# Side-chain swaps in a minibinder against a DUF4176 protein

The site on this DUF4176 domain-containing protein from Coriobacteriaceae poses a mixed chemical problem. A partner has to satisfy the backbone hydrogen-bonding groups of a strand, cover nonpolar side chains on strands and helices, and accommodate the aspartates and lysines around them. None of the binders described here has been made or assayed, so all structures and binding effects are predictions.

Target sequence: MIECPEFLPLGSVVRLRGSQKTMMVIGRALVMTKDDGSKEYYDYSFCLYPEGLIGDAVVYSNHDCIDEVLFEGYRNDDDAKALAEIAEILPKVTVPRANPQPNEEW

Starting minibinder, 77 residues: RLARIPMSFAQNLVPDASGDYFTVIGRALGEVRILLVPRAEVEGDDEGEDAVDRLLDRIEAVARRQLRRYLRRRARQ

In the starting model, the binder's first strand and the following loop run along target A29 to K34. Its second and third strands reach target D56, and its helix forms salt bridges with target K39. Each variant is made from the working design, the best so far, and compared with it. Residues belong to the binder unless marked as the target's.

## 1. I5→A/S8→T

I5 lies in a loop with no lasting target contact, while S8, on the first strand, rests against target K34. Predicted binding is improved, and both swaps enter the working design. A5 stays clear of the target, but T8 touches target D35 as well as K34. Threonine's added methyl group and preference for strands may help, although neither swap is tested alone.

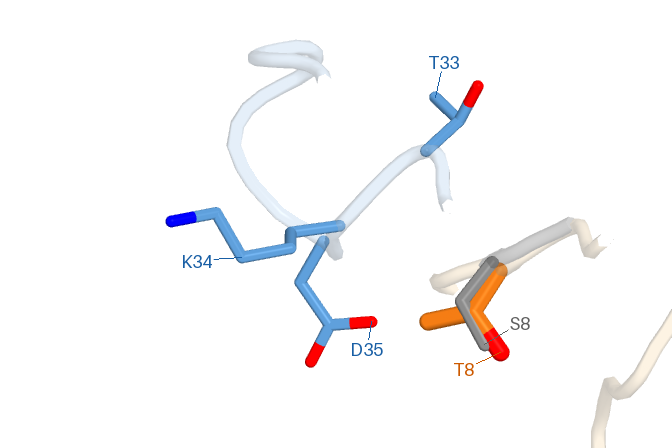
S8→T beside target T33, K34 and D35, with the old side chain gray, the new one orange and target residues blue. The close-ups each come from a single predicted structure, whose polar contacts are dashed; the discussion ignores those that don't recur across predictions.

## 2. R64→Q

The helix residue R64 only grazes target T33. The swap is predicted to be damaging, so arginine stays. Q64 makes no persistent contact. So small a change in contacts explains little, though the lost positive charge may matter near target D35.

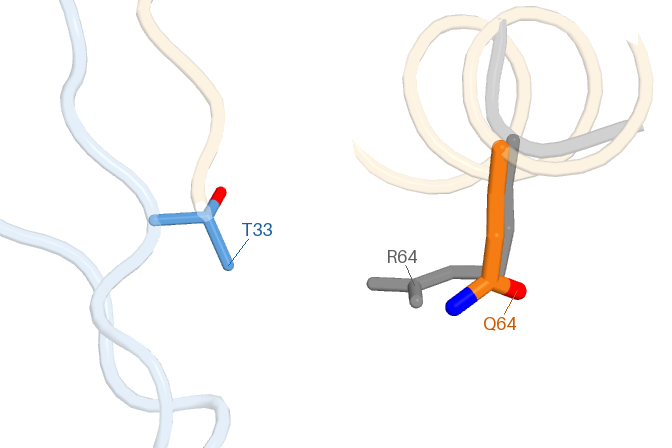
R64→Q with target T33.

## 3. R27→Y

On the second strand, R27 forms a salt bridge with target D56. Tyrosine is predicted to be advantageous and is carried forward. Y27 lies against target D56 and Y60 and hydrogen-bonds to the latter, so a ring with a polar tip plausibly suits this patch better than a flexible cation.

Elsewhere, M7 gains a backbone hydrogen bond to target D35, and L56 meets target V31. T8, F9 and Q11 lose their packing against target D35, T33 and V31, respectively.

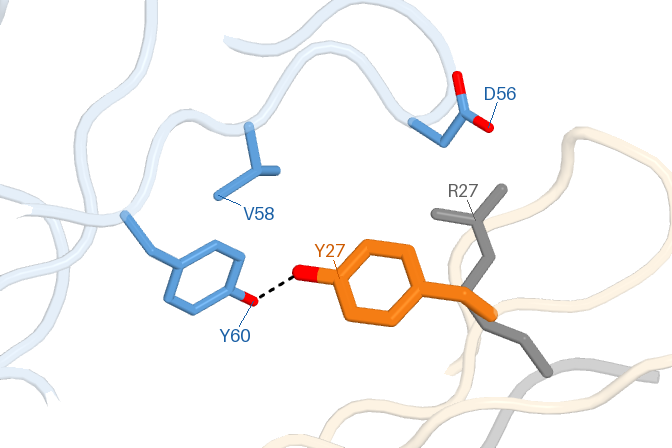
R27→Y with target D56, V58 and Y60.

## 4. V32→Y/D50→P

V32, on the third strand, sits against target D56, and the loop residue D50 brushes target T94. Predicted binding is greatly reduced, and the pair is dropped. Y32 only skims target G55, P50 has no stable contact, and Y27 loses its packing against target D56 and Y60. A second bulky ring may displace Y27, or proline may strain the loop.

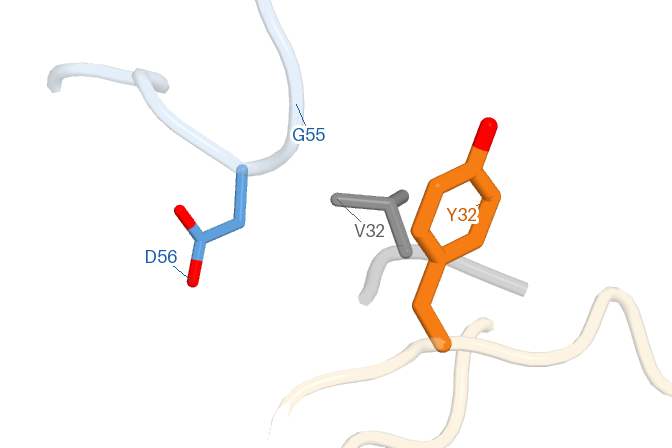
V32→Y with target G55 and D56.

## 5. Q11→K/E31→K

Q11, on the first strand, pairs its backbone with that of target V31, whereas E31, on the third, has no regular target partner. Together the swaps are predicted to be severely damaging, and neither is kept. The binder cannot be placed reliably, so its new contacts are unknown. Repulsion between K11 and target K39 is one possibility, but the charge reversal at position 31 could also contribute.

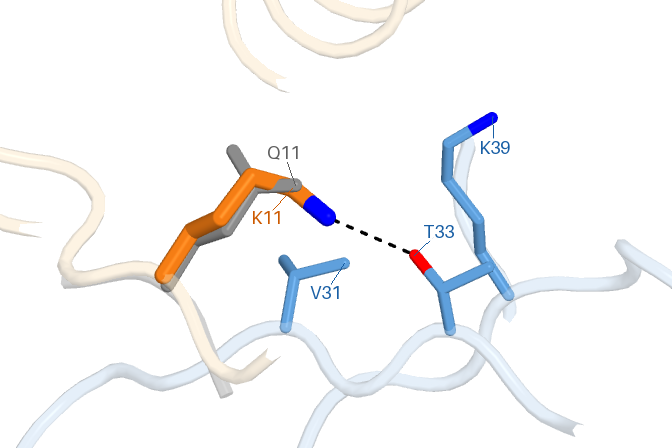
Q11→K with target V31, T33 and K39.

## 6. L13→M

Just past the first strand, L13 makes a backbone hydrogen bond with target A29 and nestles among target A29, V31, Y41, I89 and V93. With methionine, predicted binding is reduced, and leucine is retained. M13 loses the hydrogen bond and the contacts with target Y41 and I89, while L56 leaves target V31. Branched leucine probably fills this nonpolar pocket better than a linear, more flexible chain.

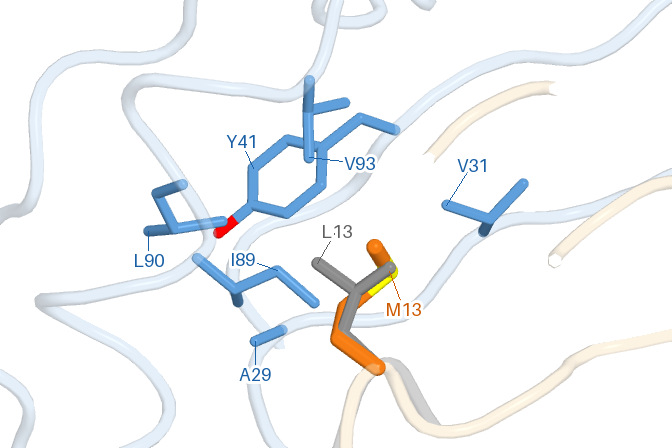
L13→M among target A29, V31, Y41, I89, L90 and V93.

## 7. L56→K

L56 extends from the helix onto target V31. Predicted binding is sharply reduced, and the working design stands. No dependable bound arrangement emerges. A likely cause is that lysine brings a charge onto a nonpolar surface, close to the like charge of target K39.

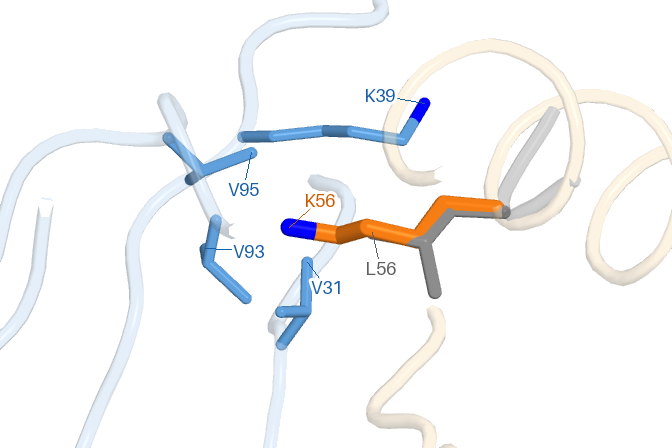
L56→K laid onto the earlier design's pose, with target V31, K39, V93 and V95.

## 8. F9→K

In the first strand, F9 bonds backbone to backbone with target T33. Lysine is predicted to be highly damaging and is rejected. The modelled complex is too uncertain to yield contacts. Since lysine has the same backbone groups, the phenyl ring may matter for holding the binder's strand in shape.

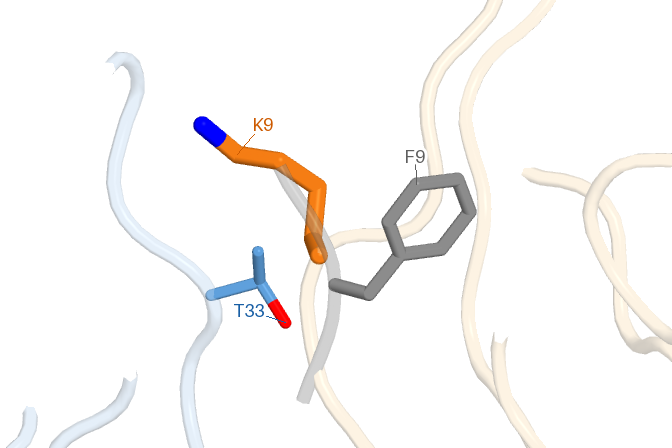
F9→K with target T33.

## 9. Q11→V

Q11 engages target V31 through a main-chain hydrogen bond. Predicted binding is improved with valine, which joins the working design. V11 keeps the same bond. On the helix, D53 trades its hydrogen bond to target T94 for a salt bridge with target K39, and E60 loses its own bridge to that lysine. M7 also loses its bond to target D35. These shifts offer no clear explanation, but β-branched valine may stabilize the paired strand.

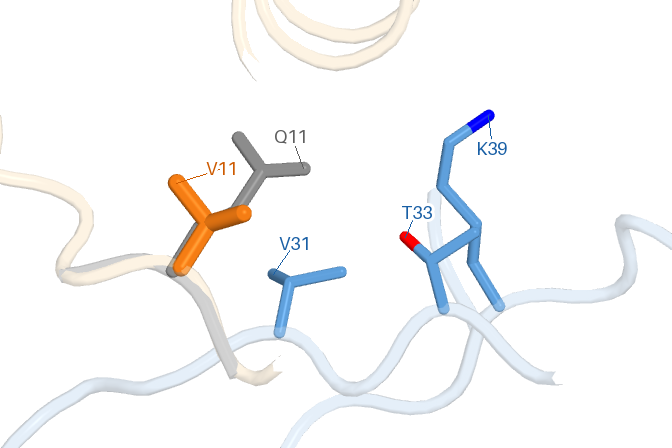
Q11→V with target V31, T33 and K39.

## 10. V14→A/Y27→Q

The loop residue V14 leans on E85 and I86 of a target helix. Y27 now covers target D56, V58 and Y60, still hydrogen-bonding to the last. The combination is predicted to be damaging and is set aside. A14 scarcely reaches its partners, while Q27 hydrogen-bonds to target Y60 and the backbone of target D56 but lacks the ring's packing. Lost nonpolar contact at either position could account for the result.

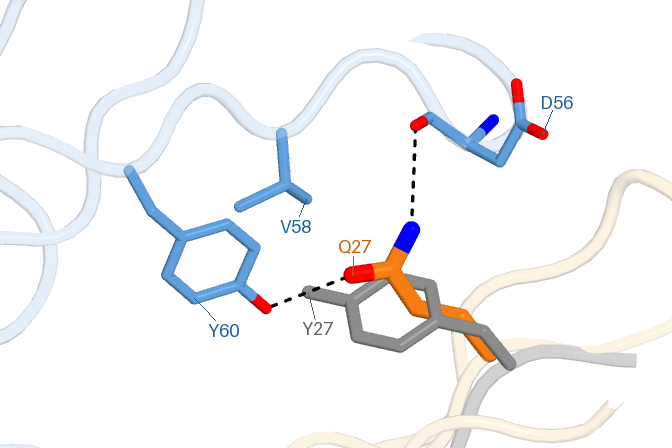
Y27→Q with target D56, V58 and Y60.

## 11. L13→F/L56→V

L13 occupies the pocket of target A29, V31, Y41, I89 and V93, and L56 also touches target V31. Predicted binding is much reduced, so both leucines remain. F13 additionally reaches target L30 and L90 but loses the backbone bond to target A29. V56 contacts target V31 and K39. The larger ring may push the loop out of alignment despite its broader contact, though valine's poorer fit to a helix could also be responsible.

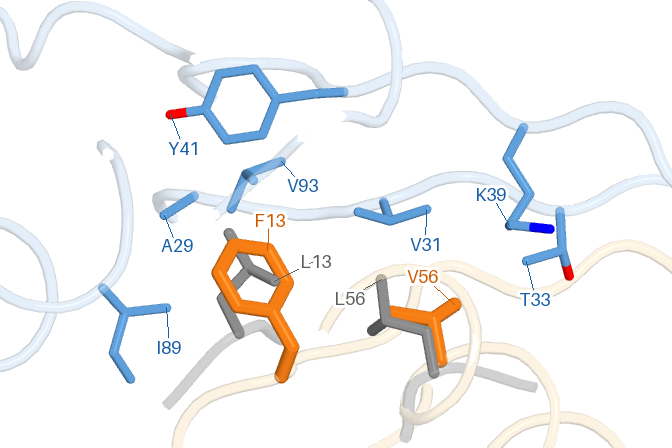
L13→F/L56→V with target A29, V31, T33, K39, Y41, I89 and V93.

## 12. Y27→M/G30→K

Y27 spans target D56, V58 and Y60, and G30, in a nearby loop, lightly touches target G55 and D56. This variant is predicted to be strongly damaging and is discarded. M27 retains only packing against target Y60, without the hydrogen bond, and K30 remains marginal. Losing tyrosine's interactions is a plausible cause, but its effect cannot be separated from that of the lysine.

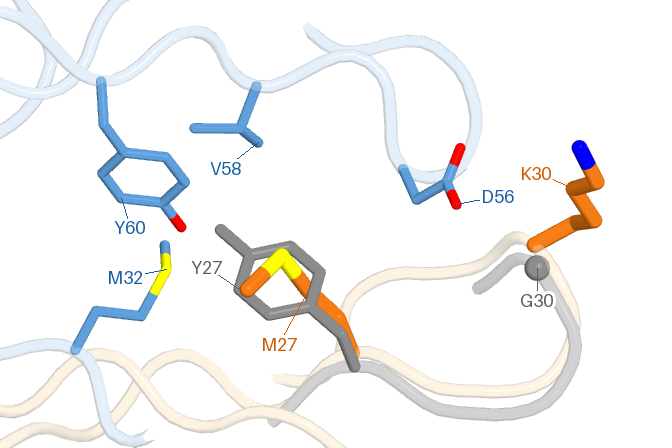
Y27→M/G30→K with target M32, D56, V58 and Y60.

## 13. V32→M/E60→V

In the working design, V32 contacts target L53, and the helix residue E60 lies against target T33. The pair is predicted to be advantageous, and both swaps are adopted. Binder M32 reaches target L53 and D56, while V60 keeps the contact with target T33. P6 and M7 engage target D35, although L13 loses target I89 and Y27 loses target V58.

Methionine may add reach without the rigid bulk of tyrosine, and valine removes a charge that no longer pairs with target K39. Either could supply the gain.

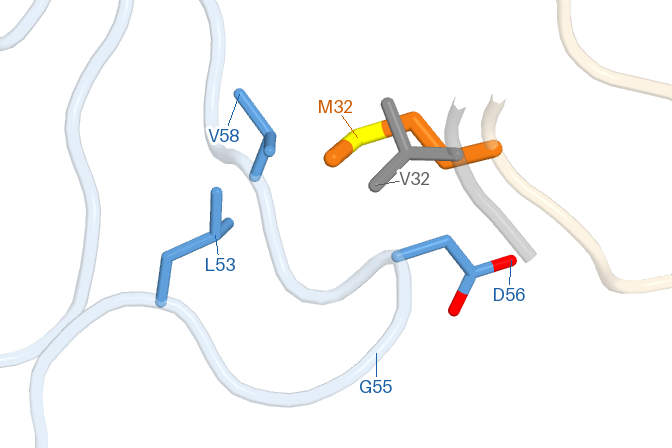
V32→M with target L53, G55, D56 and V58.

## 14. F9→T

The link from F9 to the target is still its backbone bond with target T33. Threonine leaves predicted binding greatly reduced and is not kept. T9 preserves the bond, and L13 regains target I89, but A10 loses target M32 and L13 loses target V93. Strand preference appears insufficient here: as with lysine, removing the ring may deprive the strand of support.

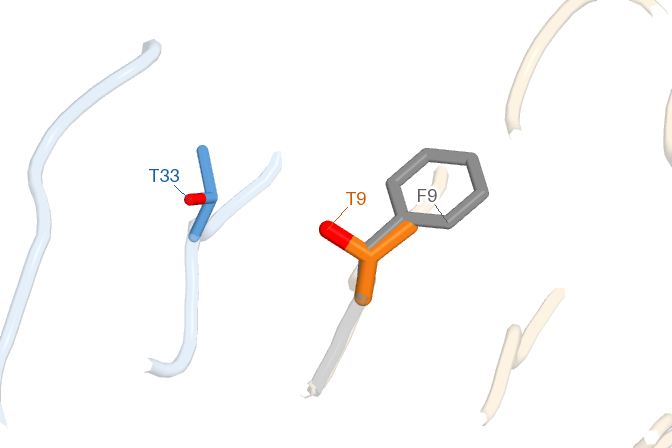
F9→T with target T33.

## 15. A10→L/I25→L

A10, on the first strand, fits against target M32 and Y60, and I25, on the second, just reaches target Y60. The swaps are predicted to be very damaging, and the working design is left as it is. L10 adds contact with target L30, while L25 has none that persists. Y27 loses its packing against target D56 and its hydrogen bond to target Y60. Extra bulk at position 10 may crowd that patch, although L25 could also alter the binder's sheet.

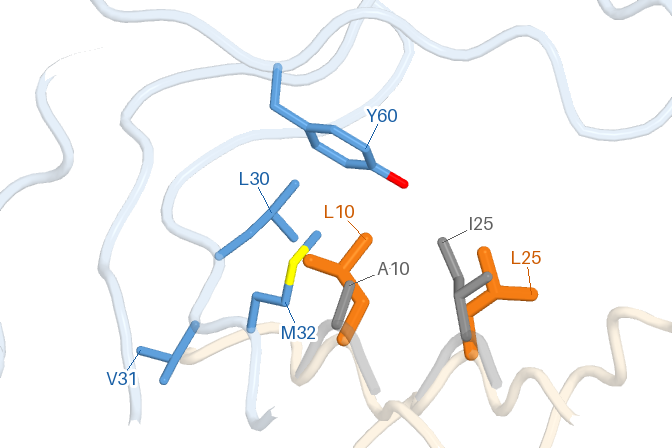
A10→L/I25→L with target L30, V31, M32 and Y60.

## 16. F9→W/E31→W

F9 pairs with the backbone of target T33, and E31 makes no sustained contact. Predicted binding is reduced, and neither tryptophan is retained. W9 keeps the backbone bond and W31 grazes target D56, but P6 loses target D35 and A10 loses target M32. The penalty is milder than with lysine or threonine at position 9, consistent with a preference for an aromatic ring, though the second swap clouds the comparison.

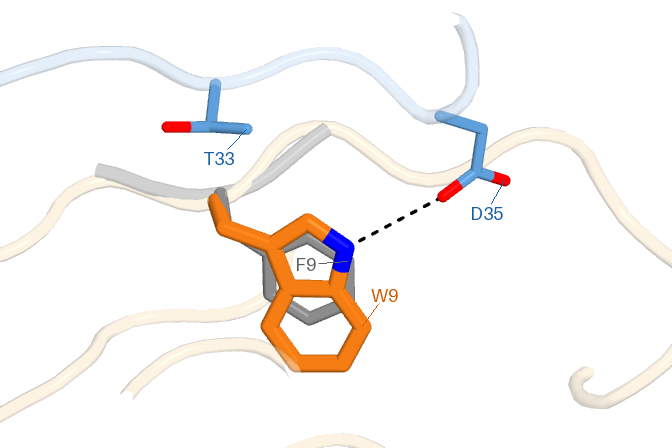
F9→W with target T33 and D35.

## 17. G30→H

From its loop, G30 makes only glancing contact with target D56. Predicted binding is essentially unchanged, and the working design keeps glycine. H30 touches target D56 just as lightly, while L13 regains target I89. The swap is probably tolerated because this position lies at the rim of the interface.

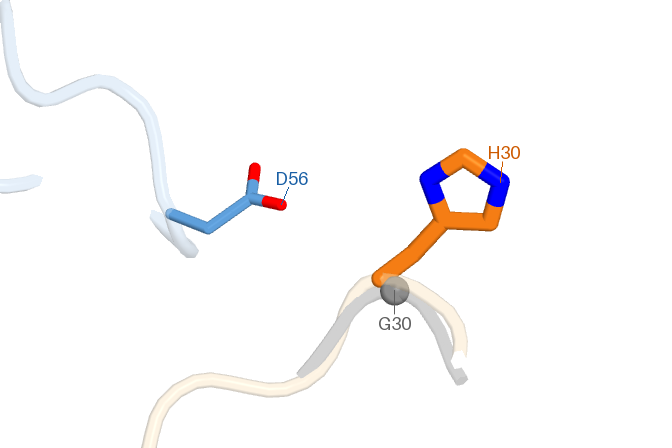
G30→H with target D56.

## The final design

The best design overall carries I5→A/S8→T/Q11→V/R27→Y/V32→M/E60→V. Its predicted binding is greatly improved over the start, and its interface is modelled with confidence.

Final sequence: RLARAPMTFAVNLVPDASGDYFTVIGYALGEMRILLVPRAEVEGDDEGEDAVDRLLDRIVAVARRQLRRYLRRRARQ

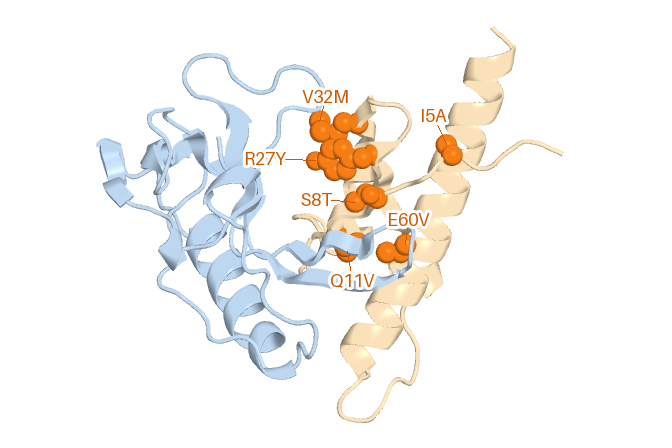
The whole final complex, with the target pale blue, the binder pale orange and side chains that differ from the start as orange spheres.

## What this target wants from a binder

The predictions favor an interface built on backbone pairing, with binder positions 7, 9, 11 and 13 bonded to target D35, T33, V31 and A29. Side chains matter even where the contact is through the backbone: phenylalanine fares best at 9, and valine at 11. Leucine is preferred at 13, where it fills the nonpolar pocket while preserving its hydrogen bond, and at 56, where it covers target V31.

Beside this strand, the models favor tyrosine at 27 for both packing and hydrogen bonding at target Y60. Support for a small residue at 10, valine at 14, threonine at 8, methionine at 32 and valine at 60 comes only from paired swaps. The helix supplies complementary charges, with D53 and D57 bridging to target K39 and R64 to target D35 in the final model.

The predictions disfavor lysine at 9 or 56, loss of the ring at 9, and glutamine in place of R64. Paired swaps also caution against added bulk at 10, an aromatic ring at 13 or 32, and lysines at 11 and 31 together. Larger side chains fare poorly in these models when their added contacts come at the cost of the hydrogen bond to target A29 or Y60.